# Interface substitutions in a minibinder against an Emticicia lipocalin-like protein

The target was a lipocalin-like domain-containing protein from Emticicia. Its binding site combined a partly hydrophobic surface of β-strands with the neighbouring loops.

Target sequence: MKKLVVALGITIGLLSCQSDISPKKLIGEWSPTYEMQQKENGKWGKWVTINTLMALPNIEFKTSGAFLRDGKPGAECCSAGNKYTVKDKTIFFSDLKDCPNVSCVTGPQWTIYQLDSKVMVIGSAESRSKYLRVK

Starting binder, 65 residues: QYSDFMLRMLRRVRRAMRRYRRRRGLRRATRAQIRRVAREQLRKIAPPPLYSQIVDEAEAVLAAE

A model of the two together, with the target as the first chain:
């Protein structure tokens, strides 16, 4: 009996350490840096700053599973849905927008390349962009 | 003033729009036709989080030309 109690105590401690893992780091609001990279000959190229006439939106991942752009439902044609889940380093979107005149294959997904308390780098296999945490 | 990245994207879409108009005998394209071509051209190369905004930007620029 005493040996089983000690083993359970150790197991509980290990589970507590694992509770600090990445899905919680995604939660919050993120501001675009206007920086992006593309793959060049199979390797990531330079970070370049892009300029647009229209401001890029902040994006937000809520604990409820909602995805927002500038505080509004975030679904986009072939790119994002209003809801998200995370598995490993992939964000999967659902509640998608209808996309007339465009064939979207499967639900859109983004790869997480970097995610810490300040910085998020997300994109596809071919291009990625950088965000800074707002909140 | 656009970055080199945005200029490359606009050039890519503009080239595809010329082919689209030529095949169909069109003198001008509608905004919907420009948007469709932009979506097709930018799908694999624009970072997914920025895709819709880059498509909207390309549509606005090409519609004004």
């Amino acid at each position: 009996m005493k040996k089983l109690v000690v083993a359970l105590g150790i197991t509980i401690g290990l589970l507590s350490c694992q509770s600090d893992i990445s899905p919680k780091k995604l939660i919050g609001e993120w501001s675009p840096t206007y920086e992006m990279q593309q793959k060049e000959n199979g390797k990531w190229g330079k970070w370049v700053t892009i300029n647009t006439l229209m401001a890029l939106p902040n994006i937000e991942f809520k604990t409820s599973g909602a995805f927002l752009r500038d505080g509004k439902p975030g679904a986009e044609c072939c790119s994002a849905g209003n809801k998200y889940t995370v598995k490993d380093k992939t964000i999967f979107f659902s509640d998608l927008k209808d996309c007339p005149n465009v064939s979207c294959v499967t639900g859109p997904q983004w790869t997480i390349y970097q995610l810490d308390s300040k910085v998020m780098v997300i994109g596809s296999a071919e291009s990625r962009s950088k965000y800074l945490r707002v909140k | 003033q656009y970055s080199d990245f945005m200029l490359r994207m606009l050039r890519r879409v503009r080239r595809a729009m010329r082919r689209y108009r030529r095949r169909r005998g069109l003198r001008r394209a509608t905004r919907a036709q420009i948007r469709r071509v932009a979506r097709e051209q930018l799908r694999k190369i624009a970072p997914p989080p920025l895709y819709s905004q880059i498509v909207d930007e390309a549509e606005a620029v090409l519609a004004a030309e």

Binder Pro47 to Leu50, at the entry to helix 3, lay against the target's strands. The binder's N-terminus and the later part of helix 3 met the target loop spanning Thr49 to Pro57.

All structures and changes in binding described here were computed, and none was measured experimentally. Each mutant carried two binder substitutions and was compared with the parent sequence, meaning the best design at that point.

## The junction of helices 2 and 3

The first mutant combined Arg43 to Asp with Ala46 to Lys. Arg43 had contacted target Val105 and hydrogen-bonded to the backbone of target Ser103, while the Ala46 backbone bonded to target Ser127. Predicted affinity was lower. The binder could not be placed reliably, leaving the cause unresolved.

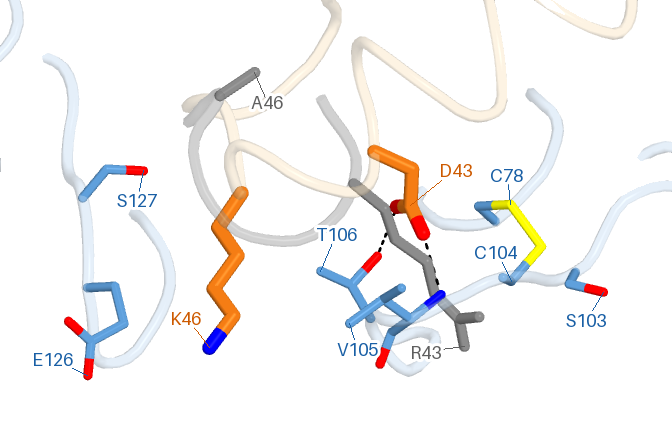
Arg43 to Asp and Ala46 to Lys near target Ser103, Val105 and Ser127, with old side chains gray, new ones orange and target residues blue. Dashes in these pictures mark polar contacts in a single prediction; the discussion ignores those that don't recur across predictions.

Pro47 to Tyr was paired with Leu50 to Gln. The proline had rested on target Met36, Ser127 and Arg128, and the leucine on target Leu56 and Ser129. A large predicted loss followed, with no dependable binding geometry. Losing either the proline's rigidity or the leucine's hydrophobic contact could account for it.

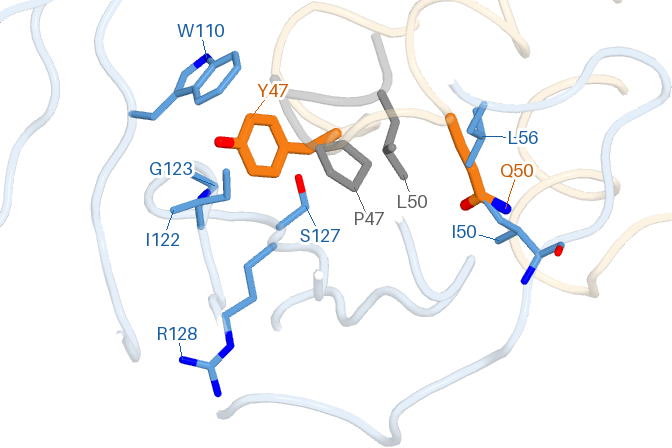
Pro47 to Tyr and Leu50 to Gln, overlaid on the parent pose near target Leu56, Ser127 and Arg128.

Arg8 to Leu removed a hydrogen-bond donor to target Gln38, and Leu50 to Arg replaced the side chain lying against target Leu56. Predicted affinity was much lower, and the binder's position was uncertain. A charge may have been poorly suited to the leucine's hydrophobic surroundings.

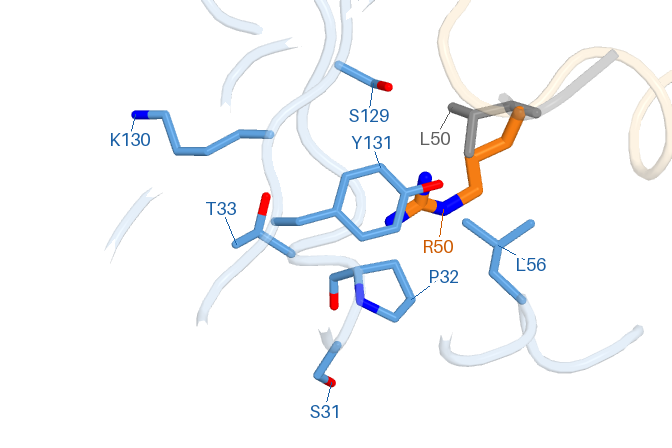
Leu50 to Arg, overlaid on the parent pose near target Leu56, Ser129 and Tyr131.

Ala46 to Ser came with Pro48 to Tyr. Ala46 had bonded to target Ser127, while Pro48 lay against target Trp110, Gly123 and Ser124 and made a backbone hydrogen bond to target Ser79. The predicted loss was large. No reliable complex emerged, perhaps because tyrosine was too bulky for the proline's place.

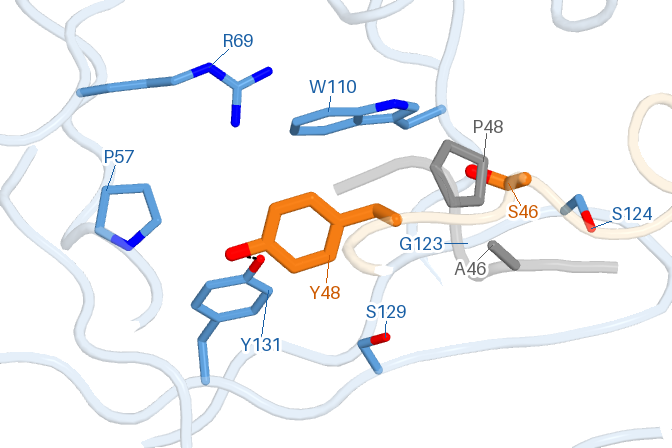
Pro48 to Tyr and Ala46 to Ser, with target Trp110, Gly123 and Ser124.

Lys44 to Ser and Pro47 to Val altered a residue that grazed target Glu126 and the proline beside target Met36. This mutant had lower predicted affinity and no well-defined binding mode. Valine is also nonpolar, so the ring's backbone constraint may have mattered, although its effect was not isolated.

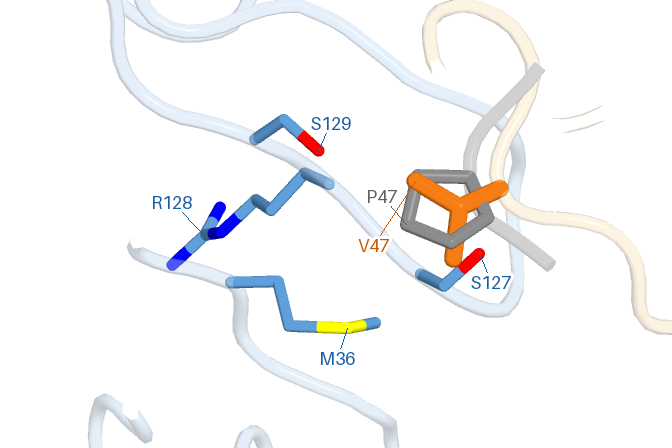
Pro47 to Val beside target Met36, Ser127, Arg128 and Ser129.

## The N-terminus and the central interface

Tyr2 to Trp was combined with Met9 to Gln. Tyr2 had leaned on target Leu53, whereas Met9 had no persistent target contact. The result was a large predicted gain, and this mutant became the parent sequence. Trp2 covered both target Thr52 and Leu53, and binder Gln53 gained a hydrogen bond to the target Met54 backbone, though binder Phe5 and Arg8 lost contact with target Gln38. Broader aromatic packing may have helped, but so might an indirect effect of Gln9.

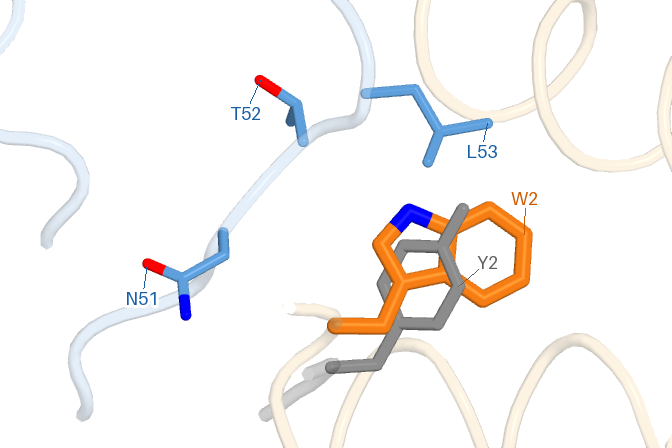
Tyr2 to Trp beside target Asn51, Thr52 and Leu53.

The next mutant carried Lys44 to Ile and Gln53 to Arg. Lys44 had brushed target Glu126 and Ser127, while Gln53 contacted target Leu56 and bonded to the backbone of target Met54 and Ala55. Predicted affinity was lower. Ile44 lay against target Glu126, and Arg53 kept the Met54 bond but lost the one to Ala55. Glutamine's amide may have matched this stretch of backbone better.

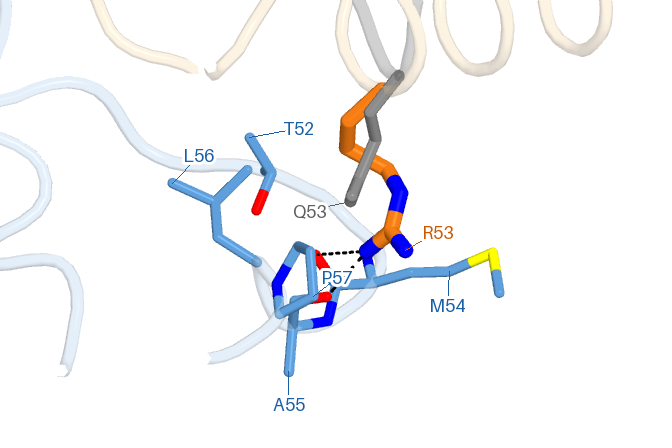
Gln53 to Arg beside target Met54, Ala55 and Leu56.

Ala46 to Pro and Pro48 to Ala changed the residues facing target Ser127 and Trp110, respectively. Together they gave a predicted loss. The Pro46 backbone bonded to target Ser124 instead, Ala48 made only glancing contacts, and binder Pro47 no longer rested on target Met36 or Ser127. Relocating the proline probably loosened the fit of the whole turn.

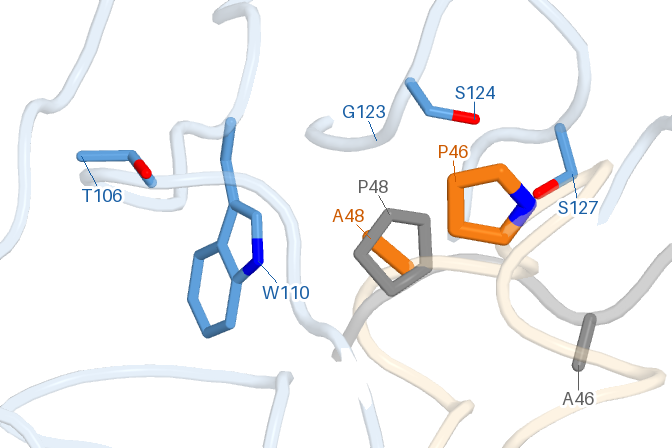
Pro48 to Ala and Ala46 to Pro near target Trp110, Ser124 and Ser127.

Arg43 to Glu accompanied Pro49 to Trp. Arg43 now only skimmed target Ser103 and Thr106, whereas Pro49 sat against target Trp110, Ile122 and Tyr131, its backbone bonded to target Arg69. Predicted affinity was far lower, with no trustworthy placement. The indole's bulk, the charge reversal or both may have been responsible.

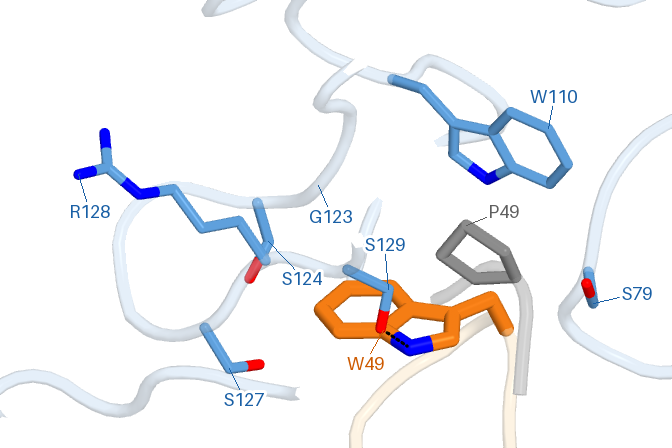
Pro49 to Trp near target Trp110, Gly123 and Ser129.

Trp2 to Tyr, a reversion, was paired with Ser3 to Asp. Trp2 had covered target Thr52 and Leu53, and Ser3 had touched target Ile50. Predicted affinity was higher, and both substitutions entered the parent sequence. Tyr2 contacted target Asn51, Thr52 and Leu53. Asp3 kept the Ile50 contact and added a hydrogen bond to the target Asn51 backbone, which plausibly steadied the binder's N-terminus.

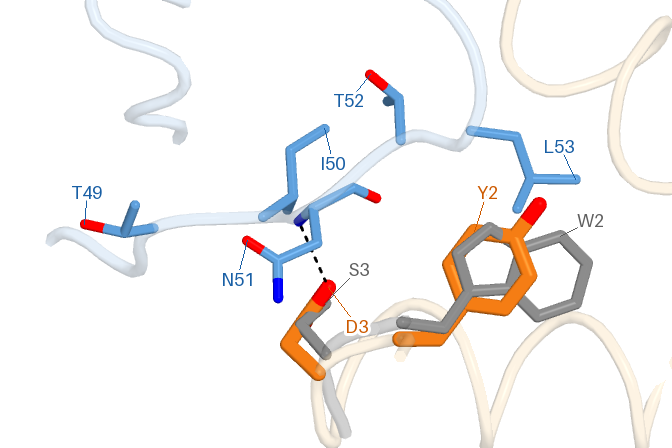
Trp2 to Tyr and Ser3 to Asp along target Thr49 to Leu53.

Tyr2 to Glu and Pro49 to Trp replaced the rings resting on target Asn51 to Leu53 and on target Trp110, Ile122 and Tyr131. There was a predicted loss. Glu2 made little contact, and the binder's N-terminus shifted toward target Thr49, giving up its bonds to Asn51. Trp49 still met target Trp110 and bonded to Ser129 but missed Ile122 and Tyr131, suggesting that it could not occupy the proline's niche.

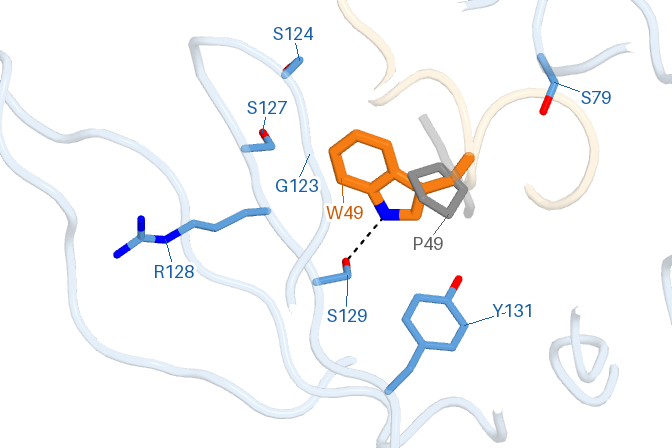
Pro49 to Trp near target Gly123, Ser129 and Tyr131.

## The helices and the flanking target loops

Phe5 to Thr was combined with Arg43 to Lys. Phe5 had lain against target Met36 and Ile50, and Arg43 against target Val105. The mutant showed a large predicted loss and could not be positioned with confidence. Since lysine preserved the charge, removal of the aromatic contact seemed the likelier cause.

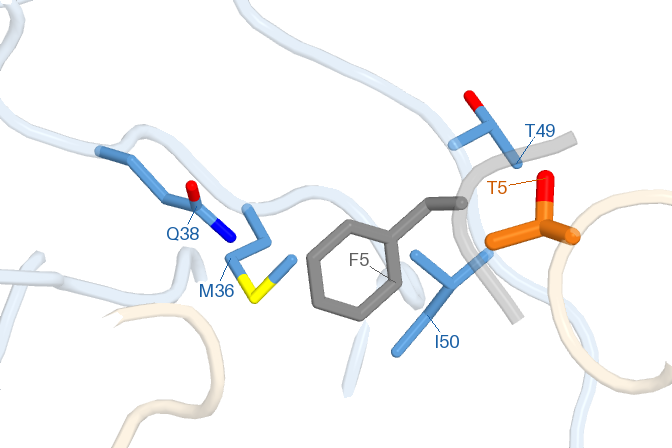
Phe5 to Thr beside target Met36, Gln38 and Ile50.

In helix 3, Leu50 to Phe came with Glu57 to Asp. Leu50 had contacted target Leu56 and Ser129, while Glu57 lay on target Thr52 and Leu53 and bonded to the backbone of Leu53 and Met54. Predicted affinity was much lower. Phe50 additionally reached target Tyr34, Glu35, Met36 and Ile50, but Asp57 lost the backbone bonds, and binder Asp3, Ala46 and Pro48 also lost hydrogen bonds. Aspartate was probably too short, and the phenyl ring may have displaced the binder.

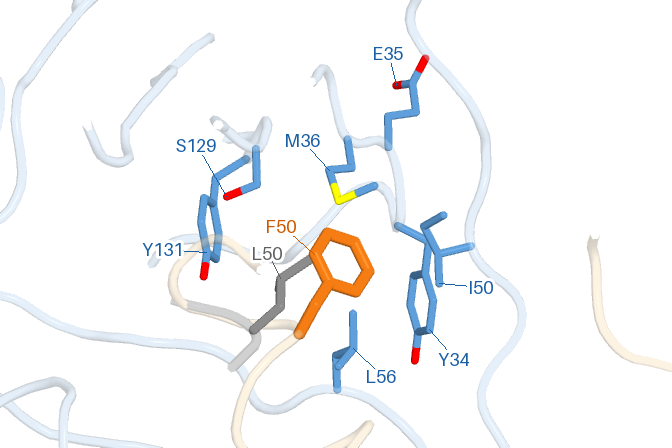
Leu50 to Phe among target Tyr34, Met36, Leu56 and Ser129.

Asp3 to Ser and Met6 to His changed the residue bonded to the target Asn51 backbone and one that grazed target Ile50 and Asn51. A large predicted loss resulted. His6 reached target Leu53, but Ser3 retained only faint contacts, consistent with an anchoring role for the aspartate.

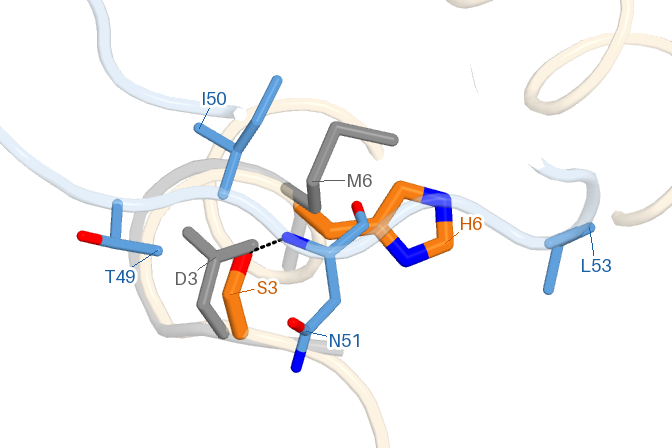
Asp3 to Ser and Met6 to His near target Ile50, Asn51 and Leu53.

Asp3 to Glu lengthened the side chain at target Ile50 and Asn51, while Ile45 to His altered a residue whose backbone bonded to target Ser127. Predicted affinity was essentially unchanged, and the parent sequence was retained. Glu3 contacted target Val48 and paired backbone to backbone with target Thr49, while the His45 backbone bonded to target Gln38. New bonds from binder Asp4 and Phe5 to target Asn51 may have offset those lost.

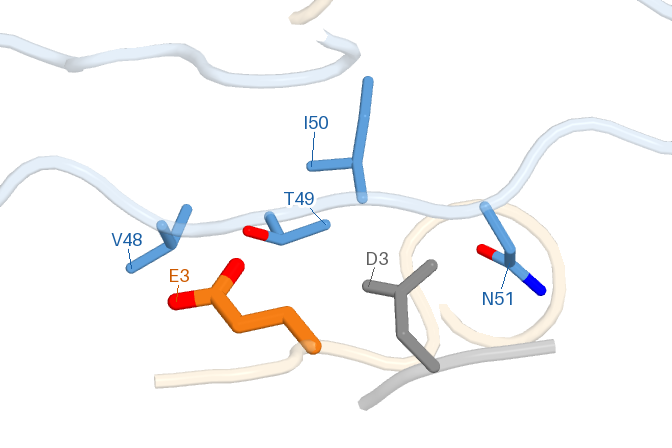
Asp3 to Glu along target Val48 to Asn51.

Asp3 to Arg and Met6 to Ser again changed the pair facing target Ile50 and Asn51. Predicted affinity was far lower. The Arg3 backbone bonded to target Thr49 and Ser6 touched target Leu53, but binder Gln1 and Tyr2 lost their respective contacts with target Asn51 and Leu53. The shift resembled that with Glu3, apparently without the compensating bonds.

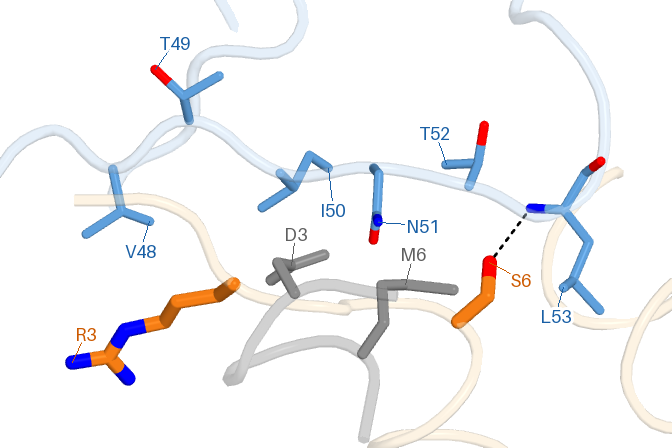
Asp3 to Arg and Met6 to Ser along target Val48 to Leu53.

Tyr51 to Leu was paired with Ala60 to Leu. Tyr51 had rested on target Cys78, and Ala60 had no lasting target contact. This gave a predicted gain, and the mutant became the parent sequence. Leu51 lay against target Ser79, and Leu60 brushed target Leu53. Binder Arg39 gained contact with target Cys77 and Cys78, as did binder Glu57 with target Met54, although binder Pro48 lost its bond to target Ser79. The smaller residue at position 51 may have let the target's cysteine loop settle against helix 2.

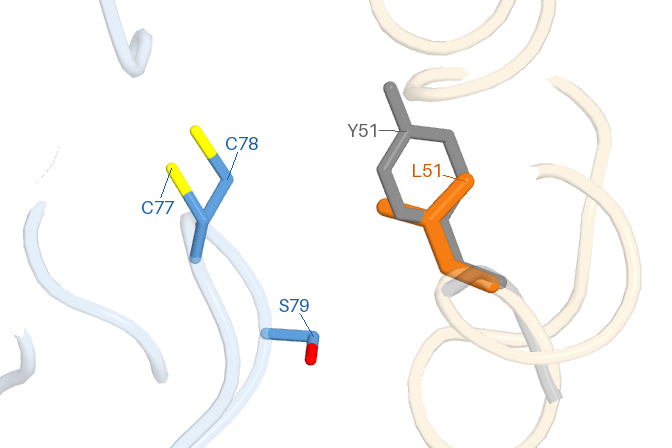
Tyr51 to Leu beside target Cys77, Cys78 and Ser79.

Ile45 to His and Ala46 to Val replaced two residues whose backbones bonded to target Ser127. There was no appreciable predicted gain or loss, and neither was kept. Val46 preserved its bond, whereas His45 made only light contacts. These side chains may have mattered little because the original contacts ran through the backbone.

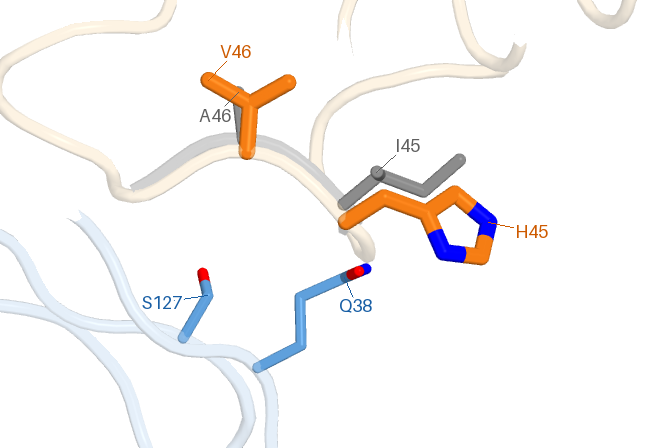
Ile45 to His and Ala46 to Val near target Gln38 and Ser127.

Tyr2 to Phe came with Asp3 to Arg. Tyr2 had contacted target Asn51 and Leu53, while Asp3 touched target Ile50 and bonded to the Asn51 backbone. The predicted loss was large. Both new residues merely grazed target Asn51, and binder Ser52 lost a bond to target Glu76. Arg3 was a plausible cause, given the earlier mutant containing it, but the missing tyrosine hydroxyl could also have contributed.

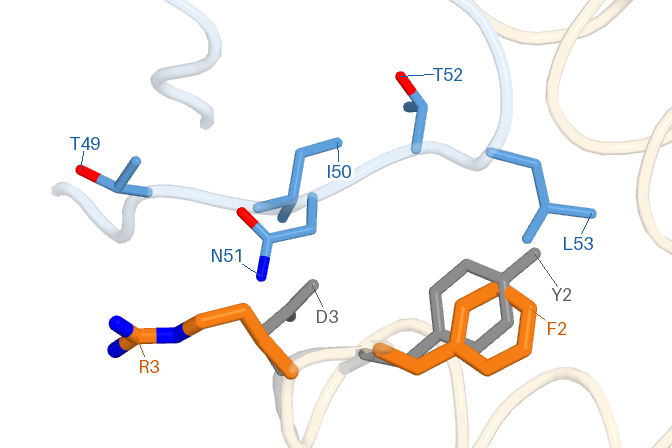
Tyr2 to Phe and Asp3 to Arg along target Thr49 to Leu53.

## The interface as a whole

The best design carried Ser3 to Asp, Met9 to Gln, Tyr51 to Leu and Ala60 to Leu. Its predicted affinity was much higher than that of the starting binder, and its interface was modelled with confidence.

Final sequence: QYDDFMLRQLRRVRRAMRRYRRRRGLRRATRAQIRRVAREQLRKIAPPPLLSQIVDEAELVLAAE

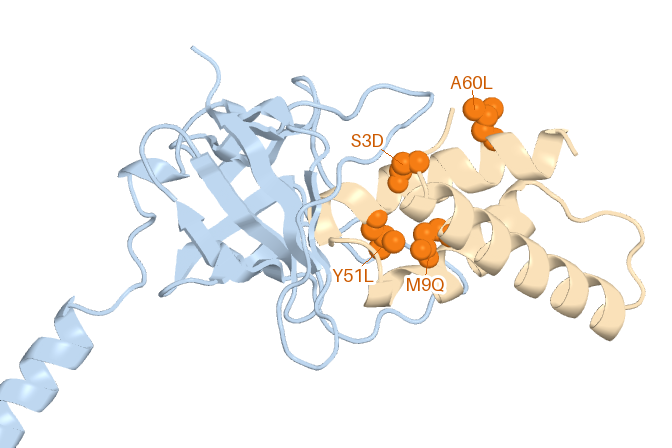
The final complex, with the target pale blue, the binder pale orange and side chains that differ from the start as orange spheres.

Because substitutions came in pairs, preferences at single positions remained inferences. The predictions favored prolines at binder positions 47 to 49, against target Met36, Trp110, Ile122 and Tyr131, followed by leucine at 50 against target Leu56. Along the target's Thr49 to Pro57 loop, they favored tyrosine or tryptophan at binder position 2, phenylalanine at 5, and side chains able to hydrogen-bond to the target backbone, namely Asp3, Gln53 and Glu57. Binder Leu51 and Leu60 were favored together, and Gln9 was retained without an evident contact role. Binder positions 45 and 46 tolerated histidine and valine, respectively.

The predictions argued against replacing any of the three prolines, putting a polar, charged or aromatic residue at binder position 50, shortening Glu57 or placing arginine at position 3. Every mutant lacking binder Arg43 also showed a predicted loss. Overall, they favored a compact, rigid turn on the target's strands, supported by hydrogen bonds to the backbone of the adjacent loop.